# Designing a minibinder for a Treponema Hpt domain-containing protein

Target sequence: MDFIEEMKNSGVDTDNALERFIGNTAFLEKMLKKMPASVQNLEVLKYIEENDIKTATENAHTLKGMAGNLSVTFMYEAYTKITDYLRANDIAAATQLLKQTLPAQEQFIAKINSFQTT

Starting binder: MSEAYRRYRRELREAKSAEELREVLRRFLREELGPYYGLTDSDIDDFVDSFRDYDVPRLRAALLDFVSFIEDLLYGQ

Every structure and every effect on binding described here is a computed prediction, not a measurement.

## Helix 4 and the target's Arg20 and Asn69

Trial 1. What does Leu33→Lys + Thr40→Glu + Asp46→Lys + Leu73→Phe do to the starting binder?

Result: The calculation disfavors it, and the parent (the best design so far) stays. No reliable binding arrangement emerges. Asp46 forms a salt bridge with target Lys30 in the parent, so lysine there may be repelled.

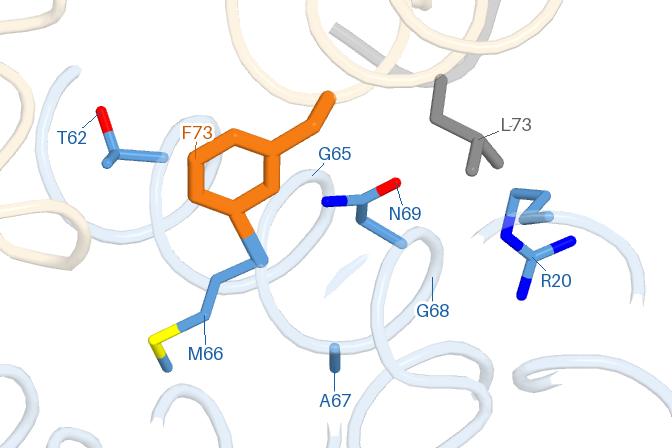
Leu73→Phe near target Arg20, Gly68 and Asn69, with the old side chain gray, the new one orange and target residues blue. Only one of the repeated predictions is pictured each time, with dashes for its possible hydrogen bonds; the text follows the consensus of the predictions, so the two can differ.

Trial 2. How does Ala4→Pro + Leu73→Asn compare?

Result: It is predicted to boost binding greatly and becomes the parent. Leu73 lies against target Arg20, Gly68 and Asn69, whereas Asn73 rests on Gly65 and Gly68 and hydrogen-bonds to Asn69. A compact side chain may suit this glycine-lined surface. Pro4 makes no lasting contact, though an indirect effect is possible.

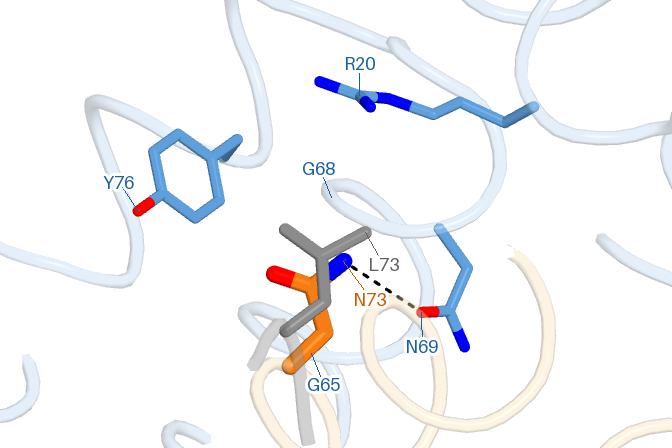
Leu73→Asn beside target Gly65, Gly68 and Asn69.

Trial 3. What follows from Leu29→Val + Ala62→Met + Phe69→Glu + Ile70→Asn?

Result: The variant comes out far behind in the prediction and is dropped. Glu69 gains a salt bridge to target Arg20, and Asn70 a hydrogen bond to target Asn69. However, binder Tyr37 loses its own bond to Asn69, and helix 2 loses packing on target Met31 and Met66, perhaps outweighing the gains.

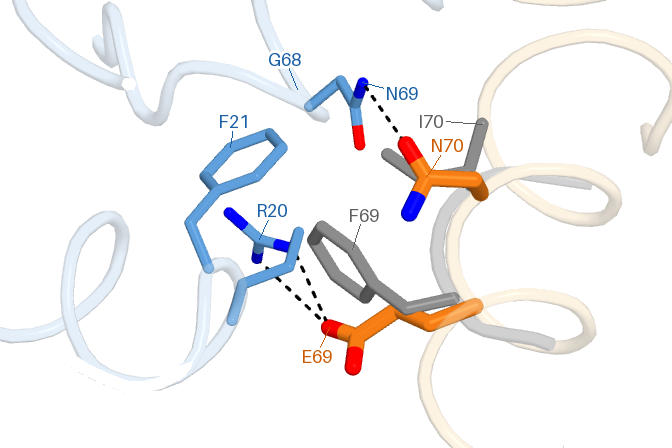
Phe69→Glu + Ile70→Asn near target Arg20 and Asn69.

## Helix 2 and its neighbors

Trial 4. What is the effect of Tyr36→Gln + Phe47→Met?

Result: By the model, this design is much less likely to bind, so the parent stands. Gln36 keeps the tyrosine's contacts with target Ser38, Thr62 and Met66. Met47, in helix 3, stays on target Phe27 but leaves Asn24 for Lys30 and Met31. Losing either flat ring could weaken the packing.

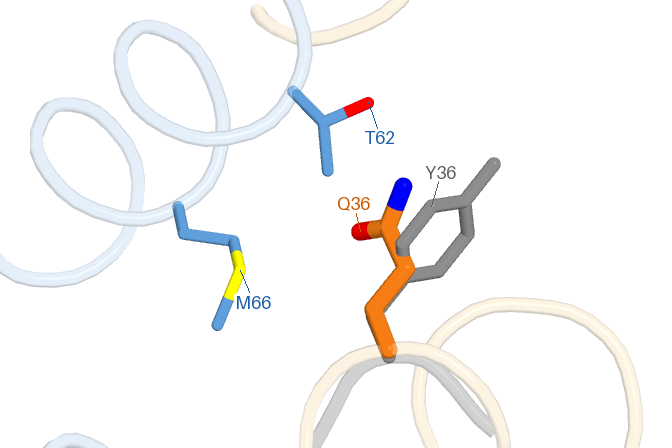
Tyr36→Gln beside target Thr62 and Met66.

Trial 5. Where does Leu33→Ala + Tyr37→Phe + Leu63→Val + Phe69→Tyr land?

Result: It is strongly disfavored by the calculation and is set aside. Phe37 still lies among target Met31, Met66 and Leu70 but, lacking a hydroxyl, loses the hydrogen bonds to Asn69 and the Met66 backbone. Ala33 no longer reaches target Met31. Tyr69's new bond to target Arg20 apparently cannot compensate.

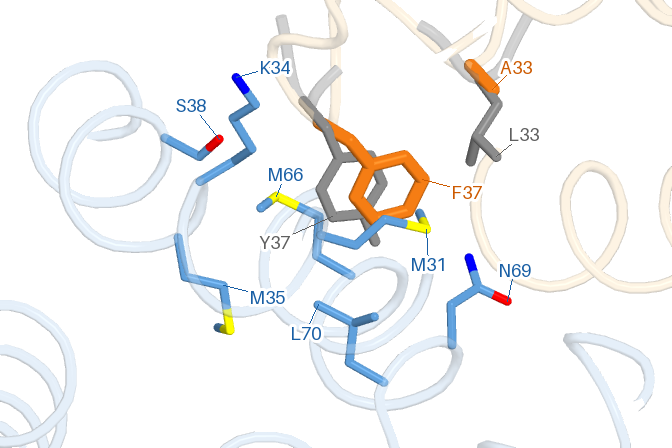
Tyr37→Phe + Leu33→Ala near target Met31, Met66, Asn69 and Leu70.

Trial 6. How does the binder respond to Leu39→Val + Thr40→Tyr + Asp46→Gln + Leu74→Asn?

Result: Predicted binding diminishes sharply, and the parent remains. In the loop after helix 2, the shorter Val39 keeps target Met31 but loses Phe27. Gln46 trades the salt bridge to target Lys30 for a hydrogen bond and packing. Either loss could matter, while Tyr40 and Asn74 only graze the target.

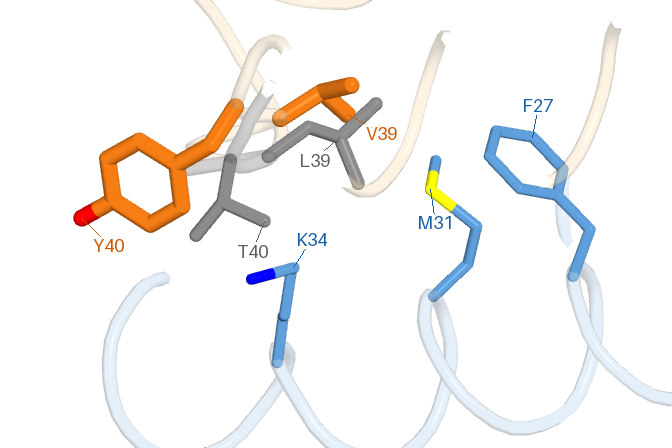
Leu39→Val + Thr40→Tyr near target Phe27, Met31 and Lys34.

## The end of helix 4 and the hydrophobic contacts

Trial 7. What happens with Phe51→Leu + Phe69→Asn + Asn73→Pro + Leu74→Met?

Result: The prediction is about level, so the parent is kept. Pro73 gives up the hydrogen bond to target Asn69, suggesting that this bond is dispensable. Met74 now covers target Gly68, and binder residues 51 and 69 still touch target Ile22 and Arg20, respectively.

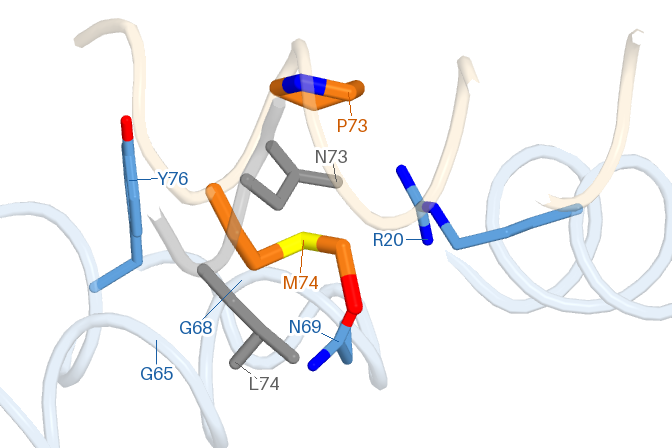
Asn73→Pro + Leu74→Met near target Gly65, Gly68 and Asn69, with the old binder overlaid on the new pose.

Trial 8. What comes of Leu39→Ala + Phe47→His + Phe66→His + Gly76→Phe?

Result: The design falls far behind in the prediction and is discarded. The histidines hydrogen-bond to target Asn24 and the Arg20 backbone, but they may be too polar for the patch around Phe21. Ala39 loses target Phe27. The binder also shifts, pulling its Tyr36 away from target Ser38 and Thr62.

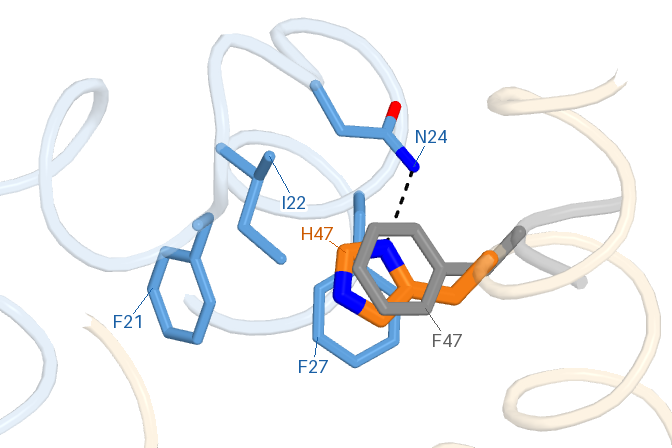
Phe47→His among target Phe21, Ile22, Asn24 and Phe27.

Trial 9. How does Tyr37→Phe + Leu74→Phe fare?

Result: The calculation heavily disfavors the pair, and neither is kept. Leu74 only skims the target, while Phe74 settles on its Thr62, Gly65 and Met66. Phe37, however, again forfeits both hydrogen bonds. The repeat suggests that the hydroxyl matters, although it is never removed alone.

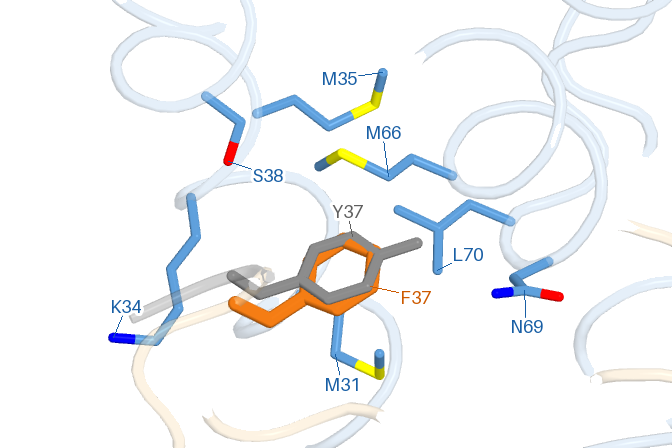
Tyr37→Phe among target Met31, Met66, Asn69 and Leu70.

Trial 10. What does Leu63→Ile + Leu74→Ser change?

Result: This variant is less likely to bind, by the model, and is not adopted. Both leucines are only marginal contacts. The cost may be indirect, since binder Leu33 loses target Met31, Ala62 loses target Ile22, and Gly76 loses its backbone bond to target His61.

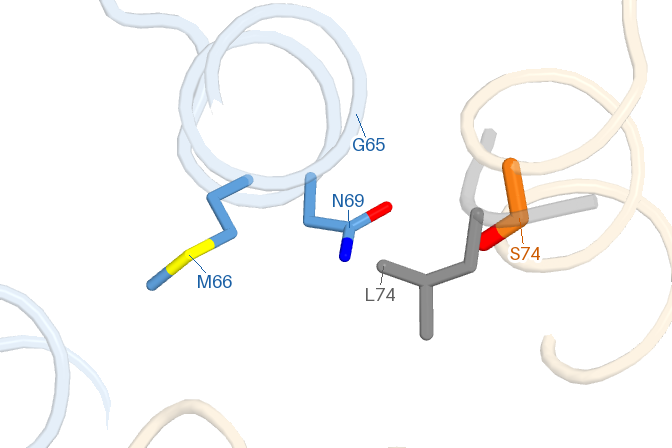
Leu74→Ser near target Gly65, Met66 and Asn69.

Trial 11. What about Leu29→Ile + Phe47→Glu + Phe51→Thr + Gln77→Met?

Result: A large drop in binding is predicted, so the parent holds. Glu47 hydrogen-bonds to target Asn24 but puts a charge against Phe27, and Thr51 scarcely reaches target Ile22. Weaker hydrophobic cover is a plausible cause, even though Ile29 gains contact with target Phe27.

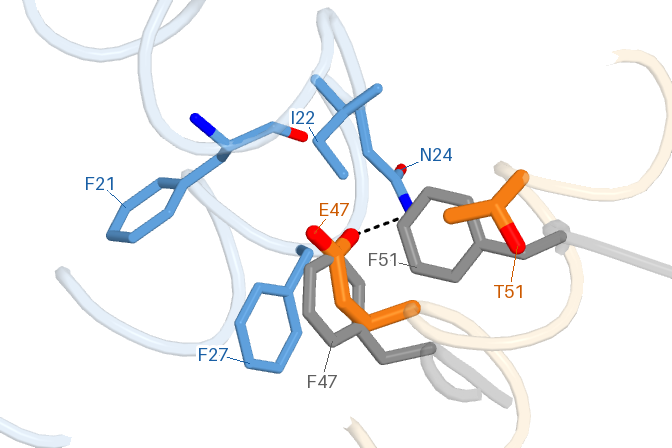
Phe47→Glu + Phe51→Thr near target Ile22, Asn24 and Phe27.

Trial 12. Where does Leu33→Met + Leu74→Ala leave the design?

Result: It comes out well behind in the prediction and is not carried forward. Residue 33 switches from target Met31 to Phe21, Ala74 makes almost no contact, and binder Tyr54 loses target Ile22. These modest changes do not readily explain so large a drop.

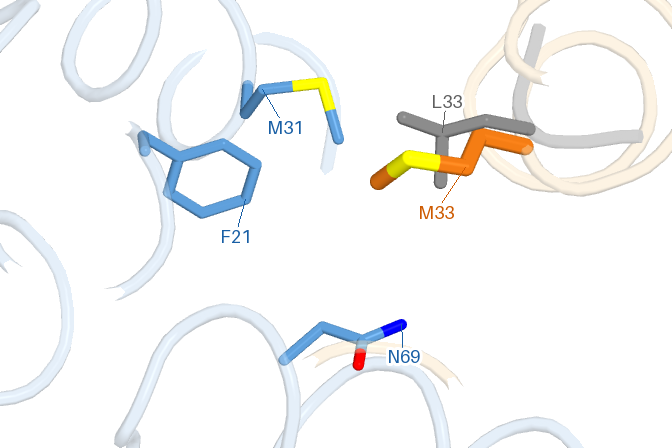
Leu33→Met near target Phe21 and Met31.

Trial 13. How does Phe69→Ser + Asn73→Pro turn out?

Result: Predicted binding is essentially unchanged, and the parent stays. Ser69 still touches target Arg20, while Pro73 lies on target Thr62 and makes a backbone hydrogen bond to His61. As in trial 7, neither the ring at 69 nor the amide at 73 appears essential.

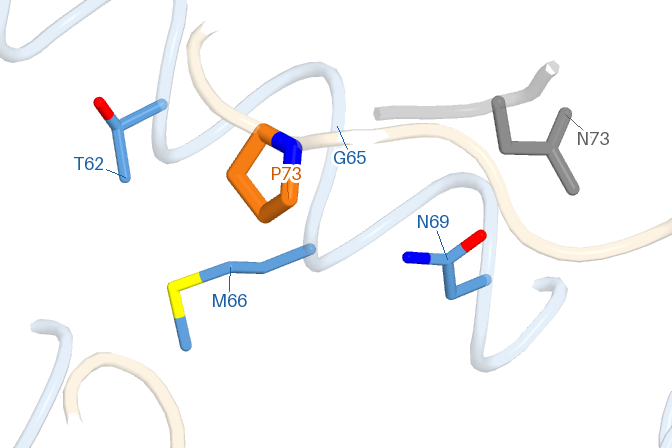
Asn73→Pro near target Thr62, Gly65 and Asn69, with the old binder overlaid on the new pose.

## Around the target's Phe21 and Ile22

Trial 14. What is the outcome of Ala62→Lys + Phe66→Met?

Result: The calculation favors this design, which becomes the parent. Phe66 rests on target Phe21, whereas its replacement reaches both Phe21 and Ile22. Lys62 maintains contact with target Ile22, and binder Phe47 and Ile70 also close onto Phe21. Flexible methionine may let the cluster fit better, though its share cannot be separated from the lysine's.

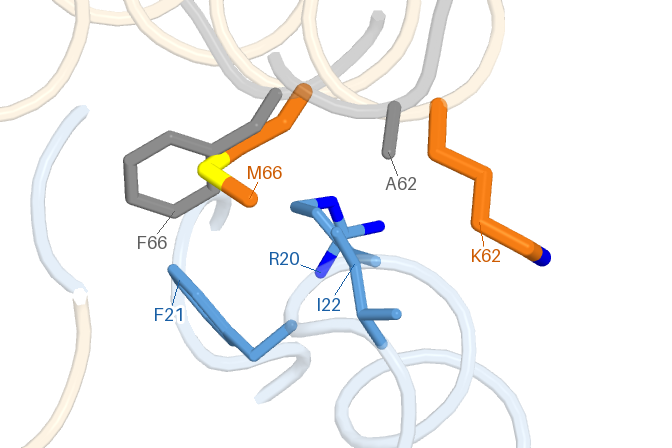
Phe66→Met + Ala62→Lys beside target Arg20, Phe21 and Ile22.

Trial 15. What does Tyr37→Glu + Phe47→Ile + Met66→Tyr + Gly76→Ser do?

Result: It is far less likely to bind, by the model, and is dropped. Glu37 loses the tyrosine's hydrogen bonds and its contact with target Leu70, placing a charge in largely nonpolar surroundings. Ile47 and Tyr66 both leave target Phe21. Two regions thus appear weakened at once.

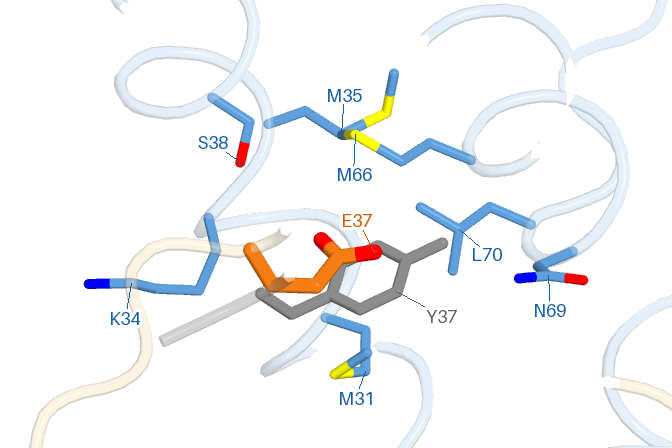
Tyr37→Glu among target Met31, Ser38, Met66 and Leu70.

Trial 16. How does Met66→Gly + Gln77→Asn affect the complex?

Result: Binding is predicted to diminish, so the parent remains. Gly66 has no side chain to cover target Phe21 and Ile22, and may also loosen helix 4. Asn77 keeps a backbone hydrogen bond to target Lys64 but loses the one to His61.

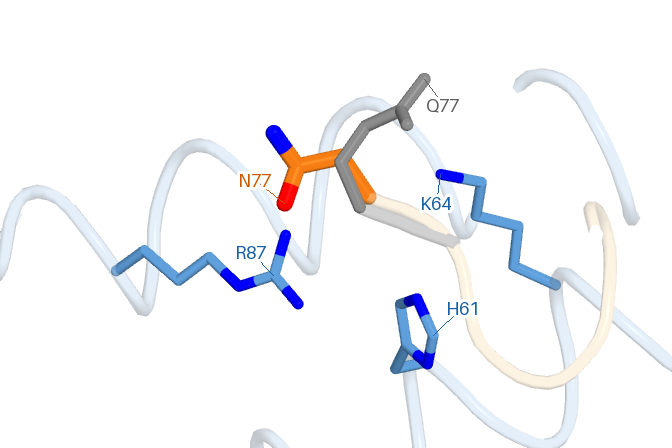
Gln77→Asn near target His61, Lys64 and Arg87.

Trial 17. What follows from Leu33→Val + Phe47→Tyr + Asp65→Arg + Phe69→Glu?

Result: The variant comes out ahead in the prediction and becomes the parent. Tyr47 preserves ring contacts with target Phe21, Asn24 and Phe27 while adding a hydrogen bond to the Phe21 backbone. Glu69 forms a salt bridge with target Arg20, and Val33 and Arg65 only brush the target. The new bonds may outweigh the loss of binder Asp46's salt bridge to target Lys30. Glu69 also appears in trial 3, so it is no guarantee on its own.

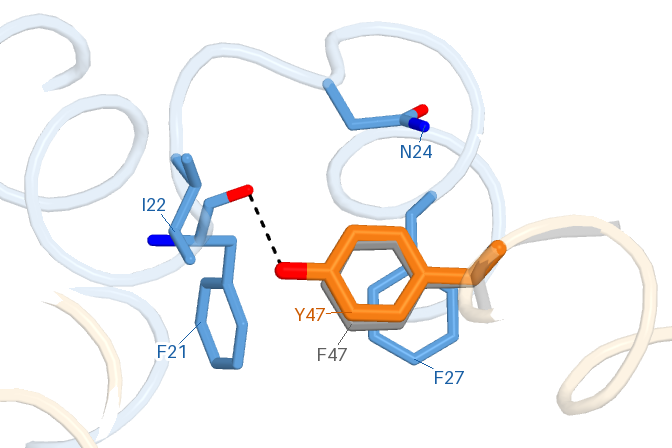
Phe47→Tyr among target Phe21, Ile22, Asn24 and Phe27.

## The whole interface

The best design combines the substitutions of trials 2, 14 and 17. It is predicted to bind far better than the starting binder, with a confidently modelled interface.

Final binder: MSEPYRRYRRELREAKSAEELREVLRRFLREEVGPYYGLTDSDIDDYVDSFRDYDVPRLRAKLLRMVSEIEDNLYGQ

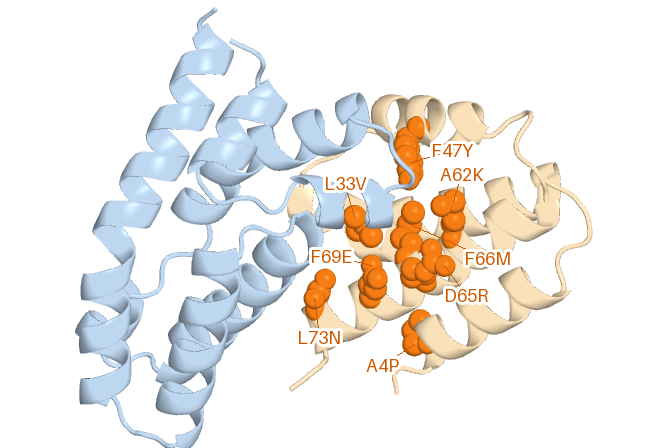
The final complex, with the target pale blue, the binder pale orange and side chains that differ from the start as orange spheres.

Since substitutions always come in groups, preferences at single positions are inferences. In helix 2, the predictions favor tyrosine at binder position 37, which packs among target Met31, Met66 and Leu70 and hydrogen-bonds to Asn69 and the Met66 backbone. Nearby, they favor keeping Tyr36 on target Thr62 and Met66, and Leu39 on target Phe27 and Met31.

For the target's Phe21, Ile22 and Phe27 patch, they favor a phenylalanine or tyrosine ring at binder position 47, a sizable hydrophobic residue at 51 and methionine at 66, supported by Ile70. A compact residue such as asparagine suits binder position 73, over target Gly65 and Gly68. At the edges, binder Asp43 and Glu69 complement target Lys30 and Arg20, although position 69 seems tolerant.

The predictions argue against removing the hydroxyl at binder position 37, shrinking Leu39 or Leu74, and putting charged or small polar residues on the hydrophobic patches. New polar bonds appear most useful when the surrounding packing is preserved.